User: The target is a DUF4031 domain-containing protein, possibly just one domain of it, with this sequence: MENLTYITDKKRHLICEPYSLENLHRMAVELNINACWFHGGKYPHYDIPKRRIADIEERCKIVRPRELLQIIKDNQ

The starting binder is an antibody Fv: VH: EVQLVESGPALVKPTQTLTLTCSFSGFSLDDDEVADSWIRQPPGKALEWLALIRYIDDDSYITYSSSLKTRLTISKDTSKSQVVLTMTNMDPVDTATYYCARSSPSEKSTSVEFDLWGRGTLVTVSS VL: QPVLTQPPSASGTPGQRVTISCSGSSSLIGYVGVSWYQQVPGTAPKLLIYGNNKRPSGVPDRFSGSKSATSASLAISGLQSEDEADYYCAAYDLSLGPYYVFGGGTKLTVL

Predicted starting complex, target first:
């Protein structure tokens, strides 16, 4: 199983690389984020629960919001 | 102990709007990370999920059944310890027992599981 | 719409082991945990199993759950007459958005 890189924009948006729907849900399991934080639709991602921001961001690569969106777009 | 009680009309006419209230007792509604939901069950038929709302730090996240989305509104009033569902344009096929339910977070859970249910309230839609 | 499919009925005699299946797409069963609910007629559902195989406090260990990529199973060992009830599997559908899905239910008869 390939390791995931967790990615946030510090605006509570959370994705991963390699980016896929399957890997997003795997990321949520690995980080103990409840599935109700998933946002489907045009740009699938998870939100970081506010009280989990500090501990989850420590485990993430930080990117700008435009970069996060571009990663999603490049893999759709 | 923690209890959920549904209230609302037992009889609704077709085209009317249904308003159901779920009242919580035995705990504070300012718990973060809980999810509250409405589920219905027509007589003799399966459970059908309707809507979910969760509050975290002044934010709310709301989802609806895709087939019923245009008819449903869910809201939560923490000062009154209540969750409210409205459903517009009622039809006899909407006759069901309506349940409110709560999913409380567990460190071992990454999904939604309803560990607390109200007793349900029967709503009959008839002329 | 995604569906979870269960047999409409199951039966067993006291002391036997009975299994109830729940099949669906990988987006329902493969990503996050499957839950099971018991509903005694005239009462609200009760959570029996969450996260595929975990039991809430107060649920006897004769109830167990398992899953594969597209199927989940509830097993009841040492069947008792009070186990006669309707059983529902449930999961979050994460393909288009977080929609909660119940299976069609299985009526268990204890003979």
């Amino acid at each position: 199983m390939e390791n995931l890189t967790y990615i946030t924009d510090k605006k509570r948006h959370l994705i991963c690389e390699p980016y896929s729907l399957e890997n997003l849900h795997r990321m949520a399991v690995e980080l103990n984020i409840n599935a109700c934080w998933f946002h489907g639709g045009k740009y699938p991602h998870y939100d970081i629960p506010k009280r989990r921001i500090a501990d989850i961001e420590e485990r993430c690569k930080i990117v700008r919001p435009r970069e996060l969106l571009q990663i999603i777009k490049d893999n759709q | 102990e923690v209890q959920l009680v549904e209230s609302g009309p037992a009889l609704v006419k077709p085209t009317q709007t249904l308003t159901l209230t779920c009242s919580f007792s035995g705990f504070s509604l300012d718990d973060d990370e809980v999810a509250d939901s409405w589920i219905r069950q027509p007589p003799g038929k399966a459970l059908e999920w309707l809507a979910l709302i969760r509050y975290i730090d002044d934010d709310s996240y709301i989802t609806y059944s895709s087939s019923l989305k245009t008819r449903l509104t869910i809201s939560k009033d923490t000062s009154k310890s209540q969750v409210v569902l409205t459903m517009t344009n009622m039809d006899p096929v909407d006759t069901a027992t309506y349940y409110c339910a709560r999913s409380s977070p567990s460190e071992k859970s990454t999904s939604v599981e309803f560990d607390l249910w109200g007793r349900g309230t029967l709503v009959t839609v008839s002329s | 719409q995604p569906v979870l499919t269960q047999p409409p009925s199951a039966s067993g005699t006291p002391g036997q082991r009975v299994t109830i299946s729940c099949s669906g797409s990988s987006s329902l069963i493969g990503y996050v945990g499957v839950s099971w609910y018991q509903q005694v007629p005239g009462t609200a559902p009760k959570l029996l199993i969450y996260g595929n195989n975990k039991r809430p406090s107060g649920v006897p260990d004769r109830f167990s759950g398992s899953k594969s990529a597209t199927s989940a199973s509830l097993a009841i060992s040492g069947l008792q007459s009070e186990d006669e009830a309707d059983y529902y599997c449930a999961a979050y559908d994460l393909s288009l958005g977080p929609y909660y899905v119940f299976g069609g239910g299985t009526k268990l008869t204890v003979l």

What site does it face?

Reply: The heavy chain (HC) meets target Cys36, Trp37 and His39, with salt bridges to target Arg12 and Arg51. The light chain (LC) covers target Glu22, His25, Ala35 and Phe38. Numbering is sequential along each chain. All structures and binding outcomes here are predictions, with no affinity measurements behind them. Each variant is built on and compared with the reference, the best design so far.

User: What happens with HC Thr110Trp, LC Tyr31His and LC Leu94Gln?

Reply: This variant is predicted to bind worse. In the reference, HC Thr110 in CDR-H3 pairs its backbone with that of target Ala35, LC Tyr31 rests on target Glu22 and His25, and LC Leu94 nestles against target His25, Ala35 and Phe38. The variant cannot be placed reliably, so its contacts are unknown and no single substitution takes the blame.

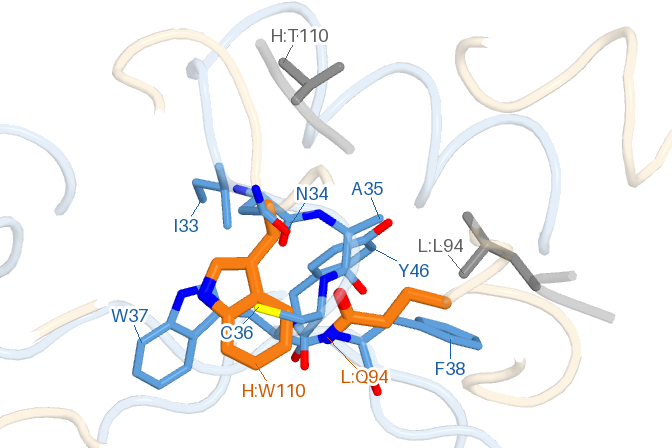
HC Thr110Trp and LC Leu94Gln are laid onto the reference pose near target Ala35 and Phe38, with old side chains gray, new ones orange and target residues blue. These views use one predicted model apiece and draw its polar contacts as dashes; the text follows the consensus of the predictions, so the two can differ.

User: And HC Ser109Ile, HC Ser111Arg and LC Leu94Asp?

Reply: The predicted effect is negative, again without a trustworthy pose. In the reference, HC Ser109 grazes target Asn34 and HC Ser111 makes a backbone hydrogen bond to it. A charge plausibly suits the nonpolar contacts of LC Leu94 poorly, but that substitution is not isolated.

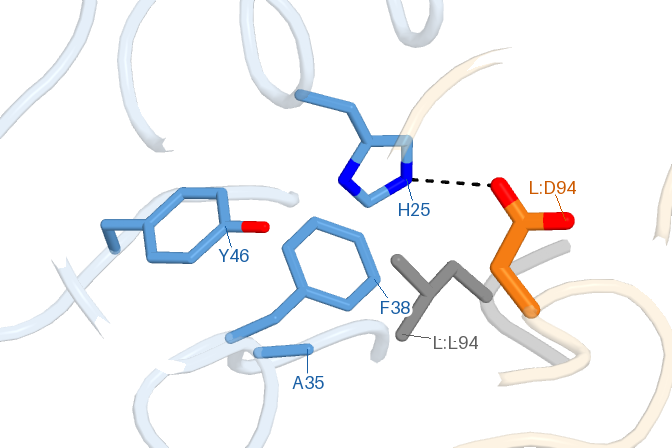
LC Leu94Asp is shown with target His25, Ala35, Phe38 and Tyr46.

User: What about HC Arg54Leu alone?

Reply: It is less likely to bind, by the model. HC Arg54 in CDR-H2 lies against target Cys36 and Trp37, and with leucine no dependable pose emerges. Arginine's reach or polar tip probably matters here.

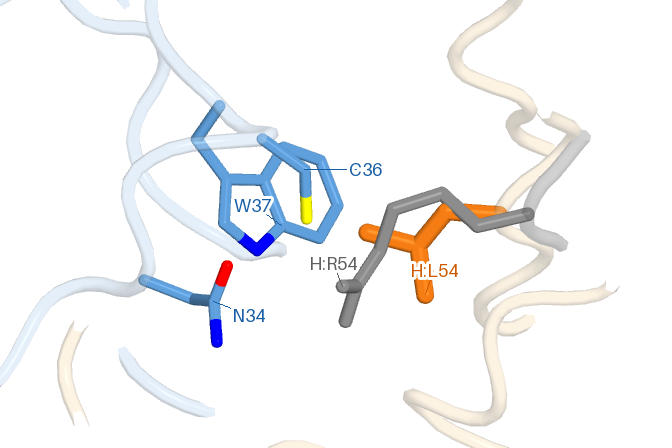
HC Arg54Leu appears beside target Asn34, Cys36 and Trp37.

User: How do HC Glu33Asp, HC Ala35Val and HC Glu113Asp fare?

Reply: This variant is predicted to bind far better and becomes the reference. In CDR-H1, HC Asp33 keeps the salt bridge to target Arg51 while its packing moves from that arginine to target Trp37. HC Val35 just reaches target Cys36, where alanine has no steady contact. Neither acid at HC position 113 engages the target. A shorter acid and a larger nonpolar neighbor may fit more snugly, though the credit belongs to the set.

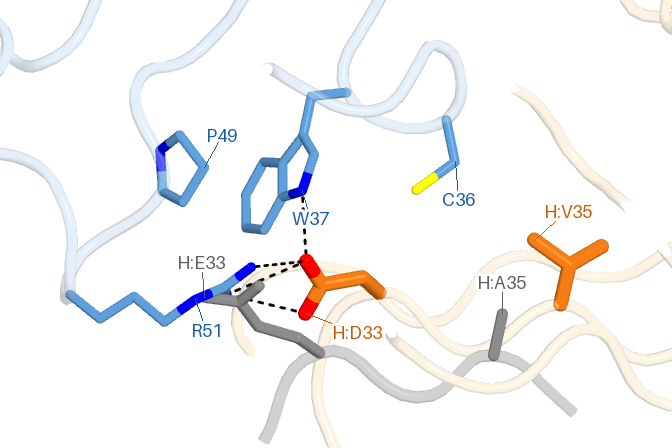
HC Glu33Asp and HC Ala35Val are shown with target Cys36, Trp37, Pro49 and Arg51.

User: What follows from HC Ser106Ala, LC Leu96Pro and LC Pro98Ala?

Reply: Binding is predicted to be worse. None of these positions holds the target steadily before or after, and HC Asp57 even gains a salt bridge to target Lys50, so the contacts do not explain it. Relocating a proline might alter the shape of CDR-L3.

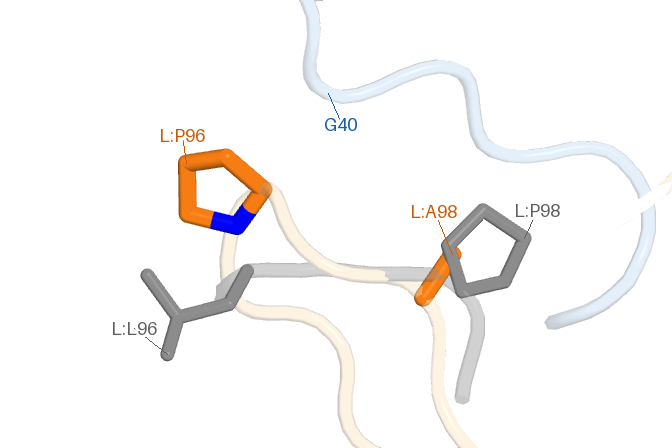
LC Leu96Pro and LC Pro98Ala appear near target Gly40, with the old binder laid onto the new pose.

User: What does HC Tyr61Trp do?

Reply: Its predicted effect is negative. Like tyrosine, this CDR-H2 tryptophan leans on target His39, and it adds packing and a hydrogen bond to the backbone at target Cys36. HC Asp59 also meets target Trp37. The larger ring may carry a cost that these added contacts do not reveal.

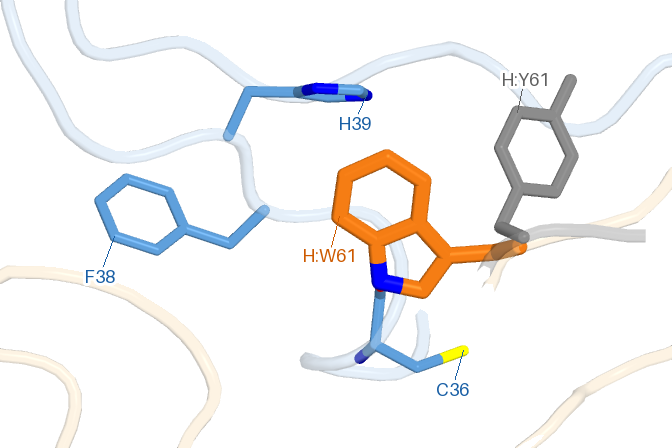
HC Tyr61Trp is shown with target Cys36, Phe38 and His39, with the old binder laid onto the new pose.

User: And HC Lys108Ser?

Reply: The model makes it more likely to bind, so it is the new reference. The CDR-H3 lysine has no steady contact and serine only brushes target Asn32, but the pose shifts. HC Asp32 gains a salt bridge to target Arg12 and contact with target Lys50, and HC Val35 settles onto target Cys36. The HC Asp33 bridge to target Arg51 goes, as does the HC Thr110 backbone bond to target Ala35. The benefit seems indirect, perhaps from shedding positive charge near a basic site.

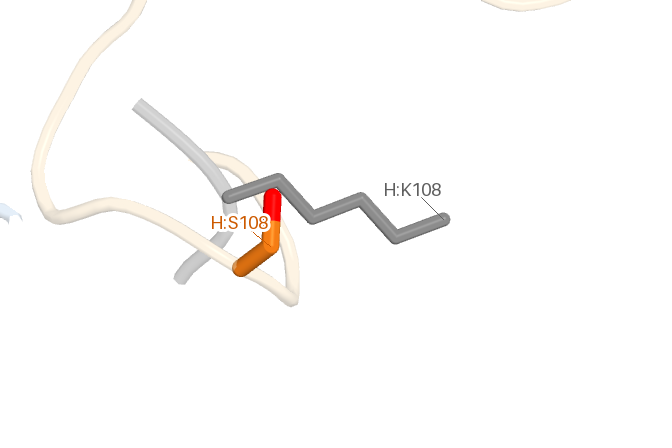
HC Lys108Ser is shown with the old binder laid onto the new pose.

User: How does HC Arg54Tyr compare?

Reply: It is predicted to bind worse. In this reference, HC Arg54 hydrogen-bonds to the backbone of target Cys36, Trp37 and Phe38 and forms a salt bridge with target Asp47. Tyrosine packs against target Cys36 and Trp37 and bonds to target His39, but keeps only the Cys36 backbone bond and loses the bridge. Together with the leucine result, this suggests that packing cannot replace a long, charged hydrogen-bond donor.

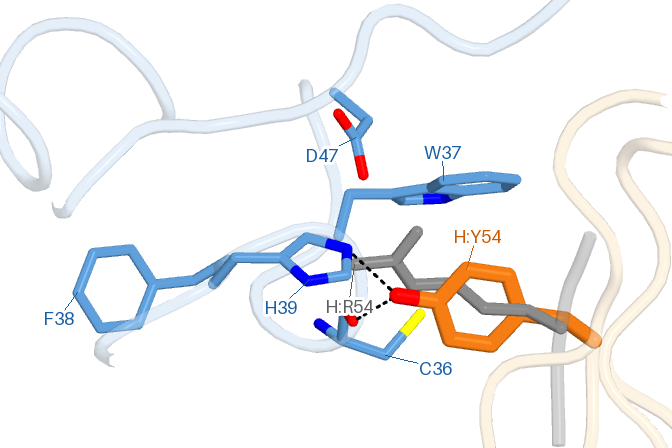
HC Arg54Tyr appears among target Cys36, Trp37, Phe38, His39 and Asp47.

User: What about LC Pro98Glu?

Reply: The predicted effect is strongly negative. The CDR-L3 proline sits on target Cys36, whereas glutamate meets target His39 and bonds to the backbone of target Gly40. The pose shifts, and despite some gains, it breaks the salt bridges from HC Asp32 to target Arg12 and from HC Arg54 to target Asp47. Proline's rigid ring may hold the loop in a useful shape.

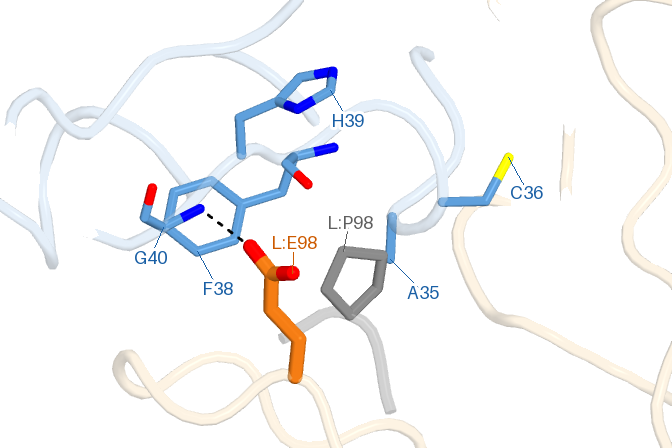
LC Pro98Glu is shown with target Cys36, His39 and Gly40.

User: And HC Tyr55Thr?

Reply: Predicted binding is about the same, so the reference stays. Either side chain at this CDR-H2 position only skims target Trp37, suggesting that the ring contributes little.

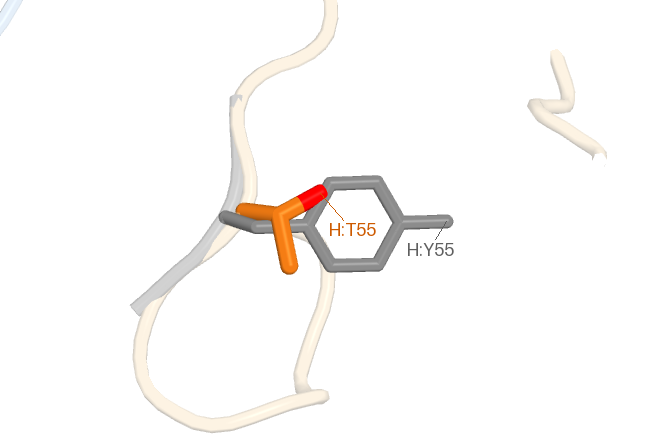
HC Tyr55Thr is shown with no target residue close enough to draw.

User: What comes of HC Ser103Leu, LC Ile29Ser and LC Asp93Tyr?

Reply: This variant is less likely to bind, by the model. HC Leu103 in CDR-H3 makes new contact with target Asn34, and HC Arg54 picks up target His39. Neither LC position has a steady target contact before or after. The contacts leave the decline unexplained, though the LC substitutions might disturb their loops.

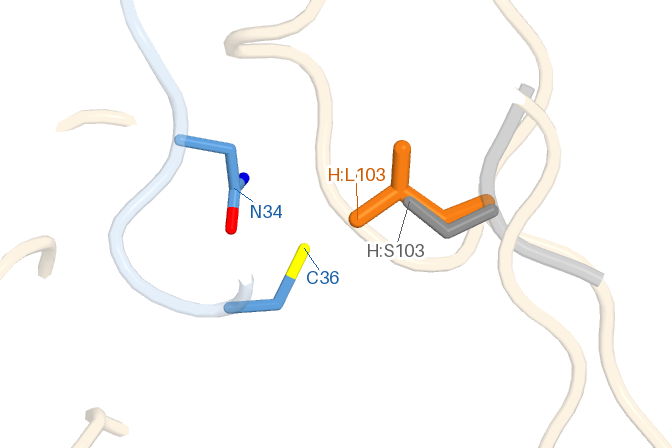
HC Ser103Leu appears beside target Asn34 and Cys36.

User: What if HC Tyr55Thr and HC Ser103Leu come with LC Gly97Asn?

Reply: The predicted effect is positive, and all three enter the reference. HC Leu103 again lies against target Asn34, HC Thr55 skims target Arg12 and Trp37, and LC Asn97 gives up glycine's faint contact with target Phe38 and Gly40. HC Asp32 switches its salt bridge from target Arg12 to Lys50, HC Tyr61 bonds to the backbone of target Phe38, and HC Arg54 loses its bridge to target Asp47. Leucine's added packing may help, but it also occurs in the previous variant, so only the combination earns credit.

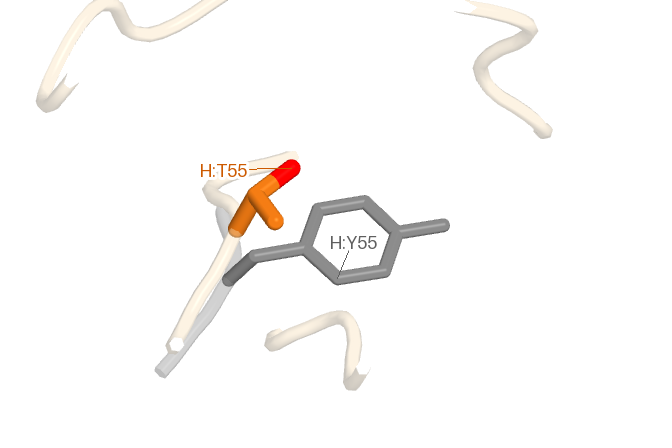
HC Tyr55Thr is shown in this combination, with no target residue within drawing range.

User: How does LC Leu96Tyr fare?

Reply: It is about as likely to bind, by the model, and is not kept. Both residues rest on target Leu21 and Pro44 and pair their backbone with that of target Gly41. LC Pro98 gains contact with target Gly40 while HC Leu103 loses target Asn34. This CDR-L3 position seems to accept either bulky side chain.

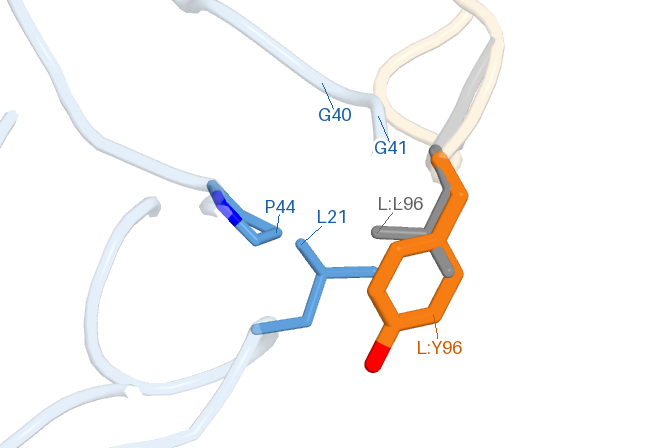
LC Leu96Tyr is shown with target Leu21, Gly40, Gly41 and Pro44.

User: And LC Ile29Ser, LC Tyr31Phe and LC Pro98Ser?

Reply: This variant is predicted to bind far worse. In CDR-L1, LC Phe31 loses tyrosine's hold on target Glu22 and His25, while LC position 29 stays out of contact. LC Ser98 only grazes target Phe38, against which proline packs. The HC Asp32 bridge to target Lys50 also goes, though other bridges form. The missing hydroxyl and a looser CDR-L3 are plausible causes that cannot be separated here.

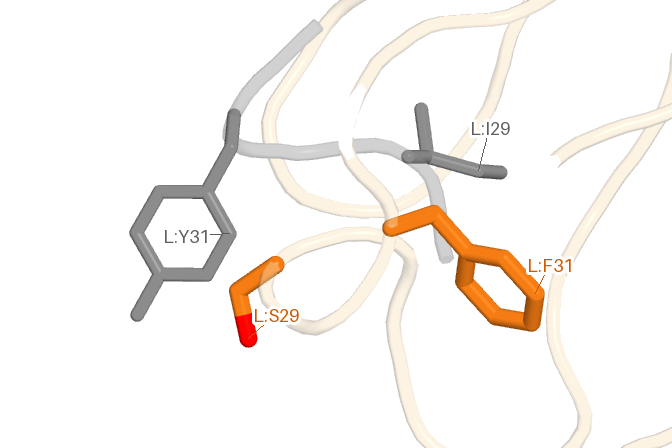
LC Tyr31Phe and LC Ile29Ser are shown with the old binder laid onto the new pose.

User: What does HC Asp32Thr do?

Reply: The predicted effect is roughly neutral, leaving the reference unchanged. Threonine still lies against target Lys50 but cannot form aspartate's salt bridge, so that charge pair appears dispensable.

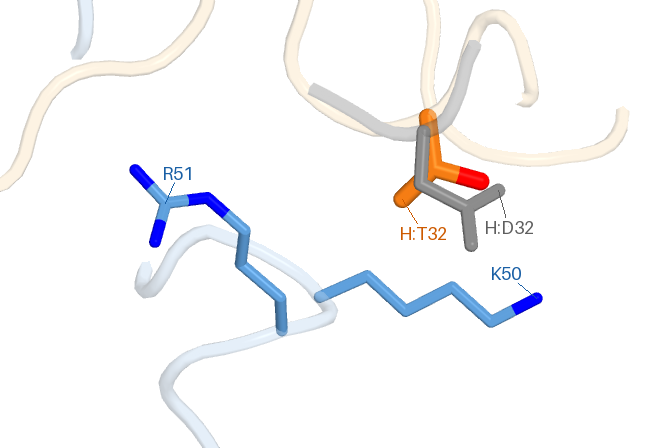
HC Asp32Thr appears beside target Lys50 and Arg51.

User: What about HC Asp57Glu, HC Ser109Arg and LC Leu94Phe?

Reply: By the model, this variant is much less likely to bind. HC Glu57 loses aspartate's salt bridge to target Arg12. The backbone bond at HC position 109 moves from target Asn34 to Asn32, and HC Thr110 loses its pairing with target Ala35. LC Phe94 keeps leucine's packing partners but not its backbone bond to target His25. Larger side chains may push these polar contacts out of alignment, though none is tested alone.

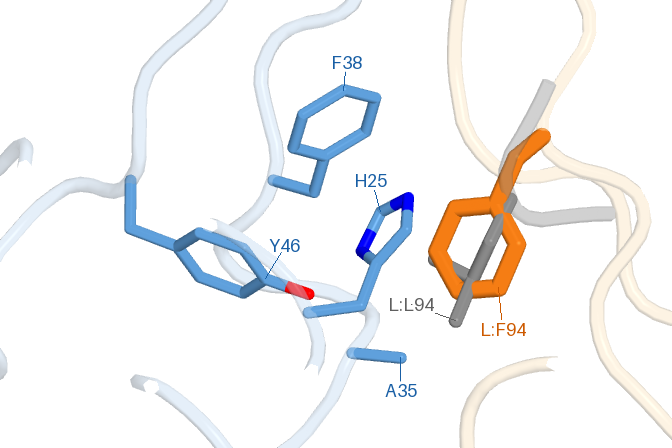
LC Leu94Phe is shown with target His25, Ala35, Phe38 and Tyr46.

User: Which design comes out best overall?

Reply: It is the one carrying HC Glu33Asp, Ala35Val, Tyr55Thr, Ser103Leu, Lys108Ser and Glu113Asp, plus LC Gly97Asn. It is predicted to bind far better than the start, with a confidently modelled interface. Its sequence is: VH: EVQLVESGPALVKPTQTLTLTCSFSGFSLDDDDVVDSWIRQPPGKALEWLALIRTIDDDSYITYSSSLKTRLTISKDTSKSQVVLTMTNMDPVDTATYYCARLSPSESSTSVDFDLWGRGTLVTVSS VL: QPVLTQPPSASGTPGQRVTISCSGSSSLIGYVGVSWYQQVPGTAPKLLIYGNNKRPSGVPDRFSGSKSATSASLAISGLQSEDEADYYCAAYDLSLNPYYVFGGGTKLTVL

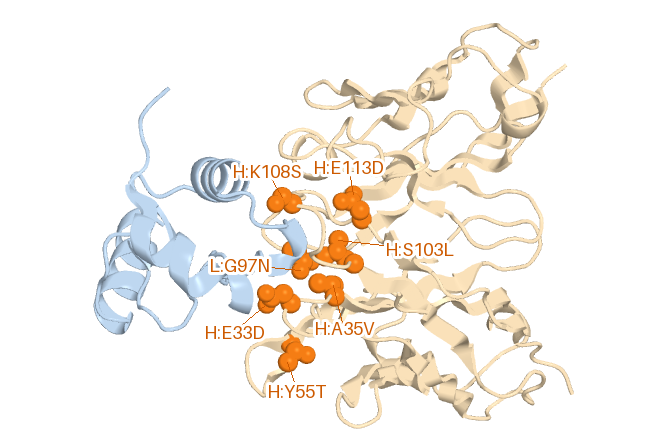
The whole complex shows the target in pale blue and the binder in pale orange, with side chains that differ from the start as orange spheres.

User: What does this target want from a binder?

Reply: At the center, the predictions favor HC Arg54 against target Cys36 and Trp37, with nonpolar support from HC Val35, HC Ile56 and LC Tyr92, and HC Tyr61 on target His39. Short acids, HC Asp33 and HC Asp57, meet target Arg51 and Arg12. Serine is preferred to lysine at HC position 108, and small polar residues at HC positions 109 to 111 make backbone hydrogen bonds along target Asn34 and Ala35. LC Tyr31, LC Leu94 and LC Pro98 cover the patch around target His25 and Phe38.

HC positions 32 and 55 and LC position 96 tolerate the substitutions tried. The predictions argue against replacing HC Arg54 or LC Pro98, or enlarging HC Tyr61. Less certainly, since those substitutions come only in groups, they also discourage changing LC Tyr31 or LC Leu94, or adding bulk at HC positions 109 to 111.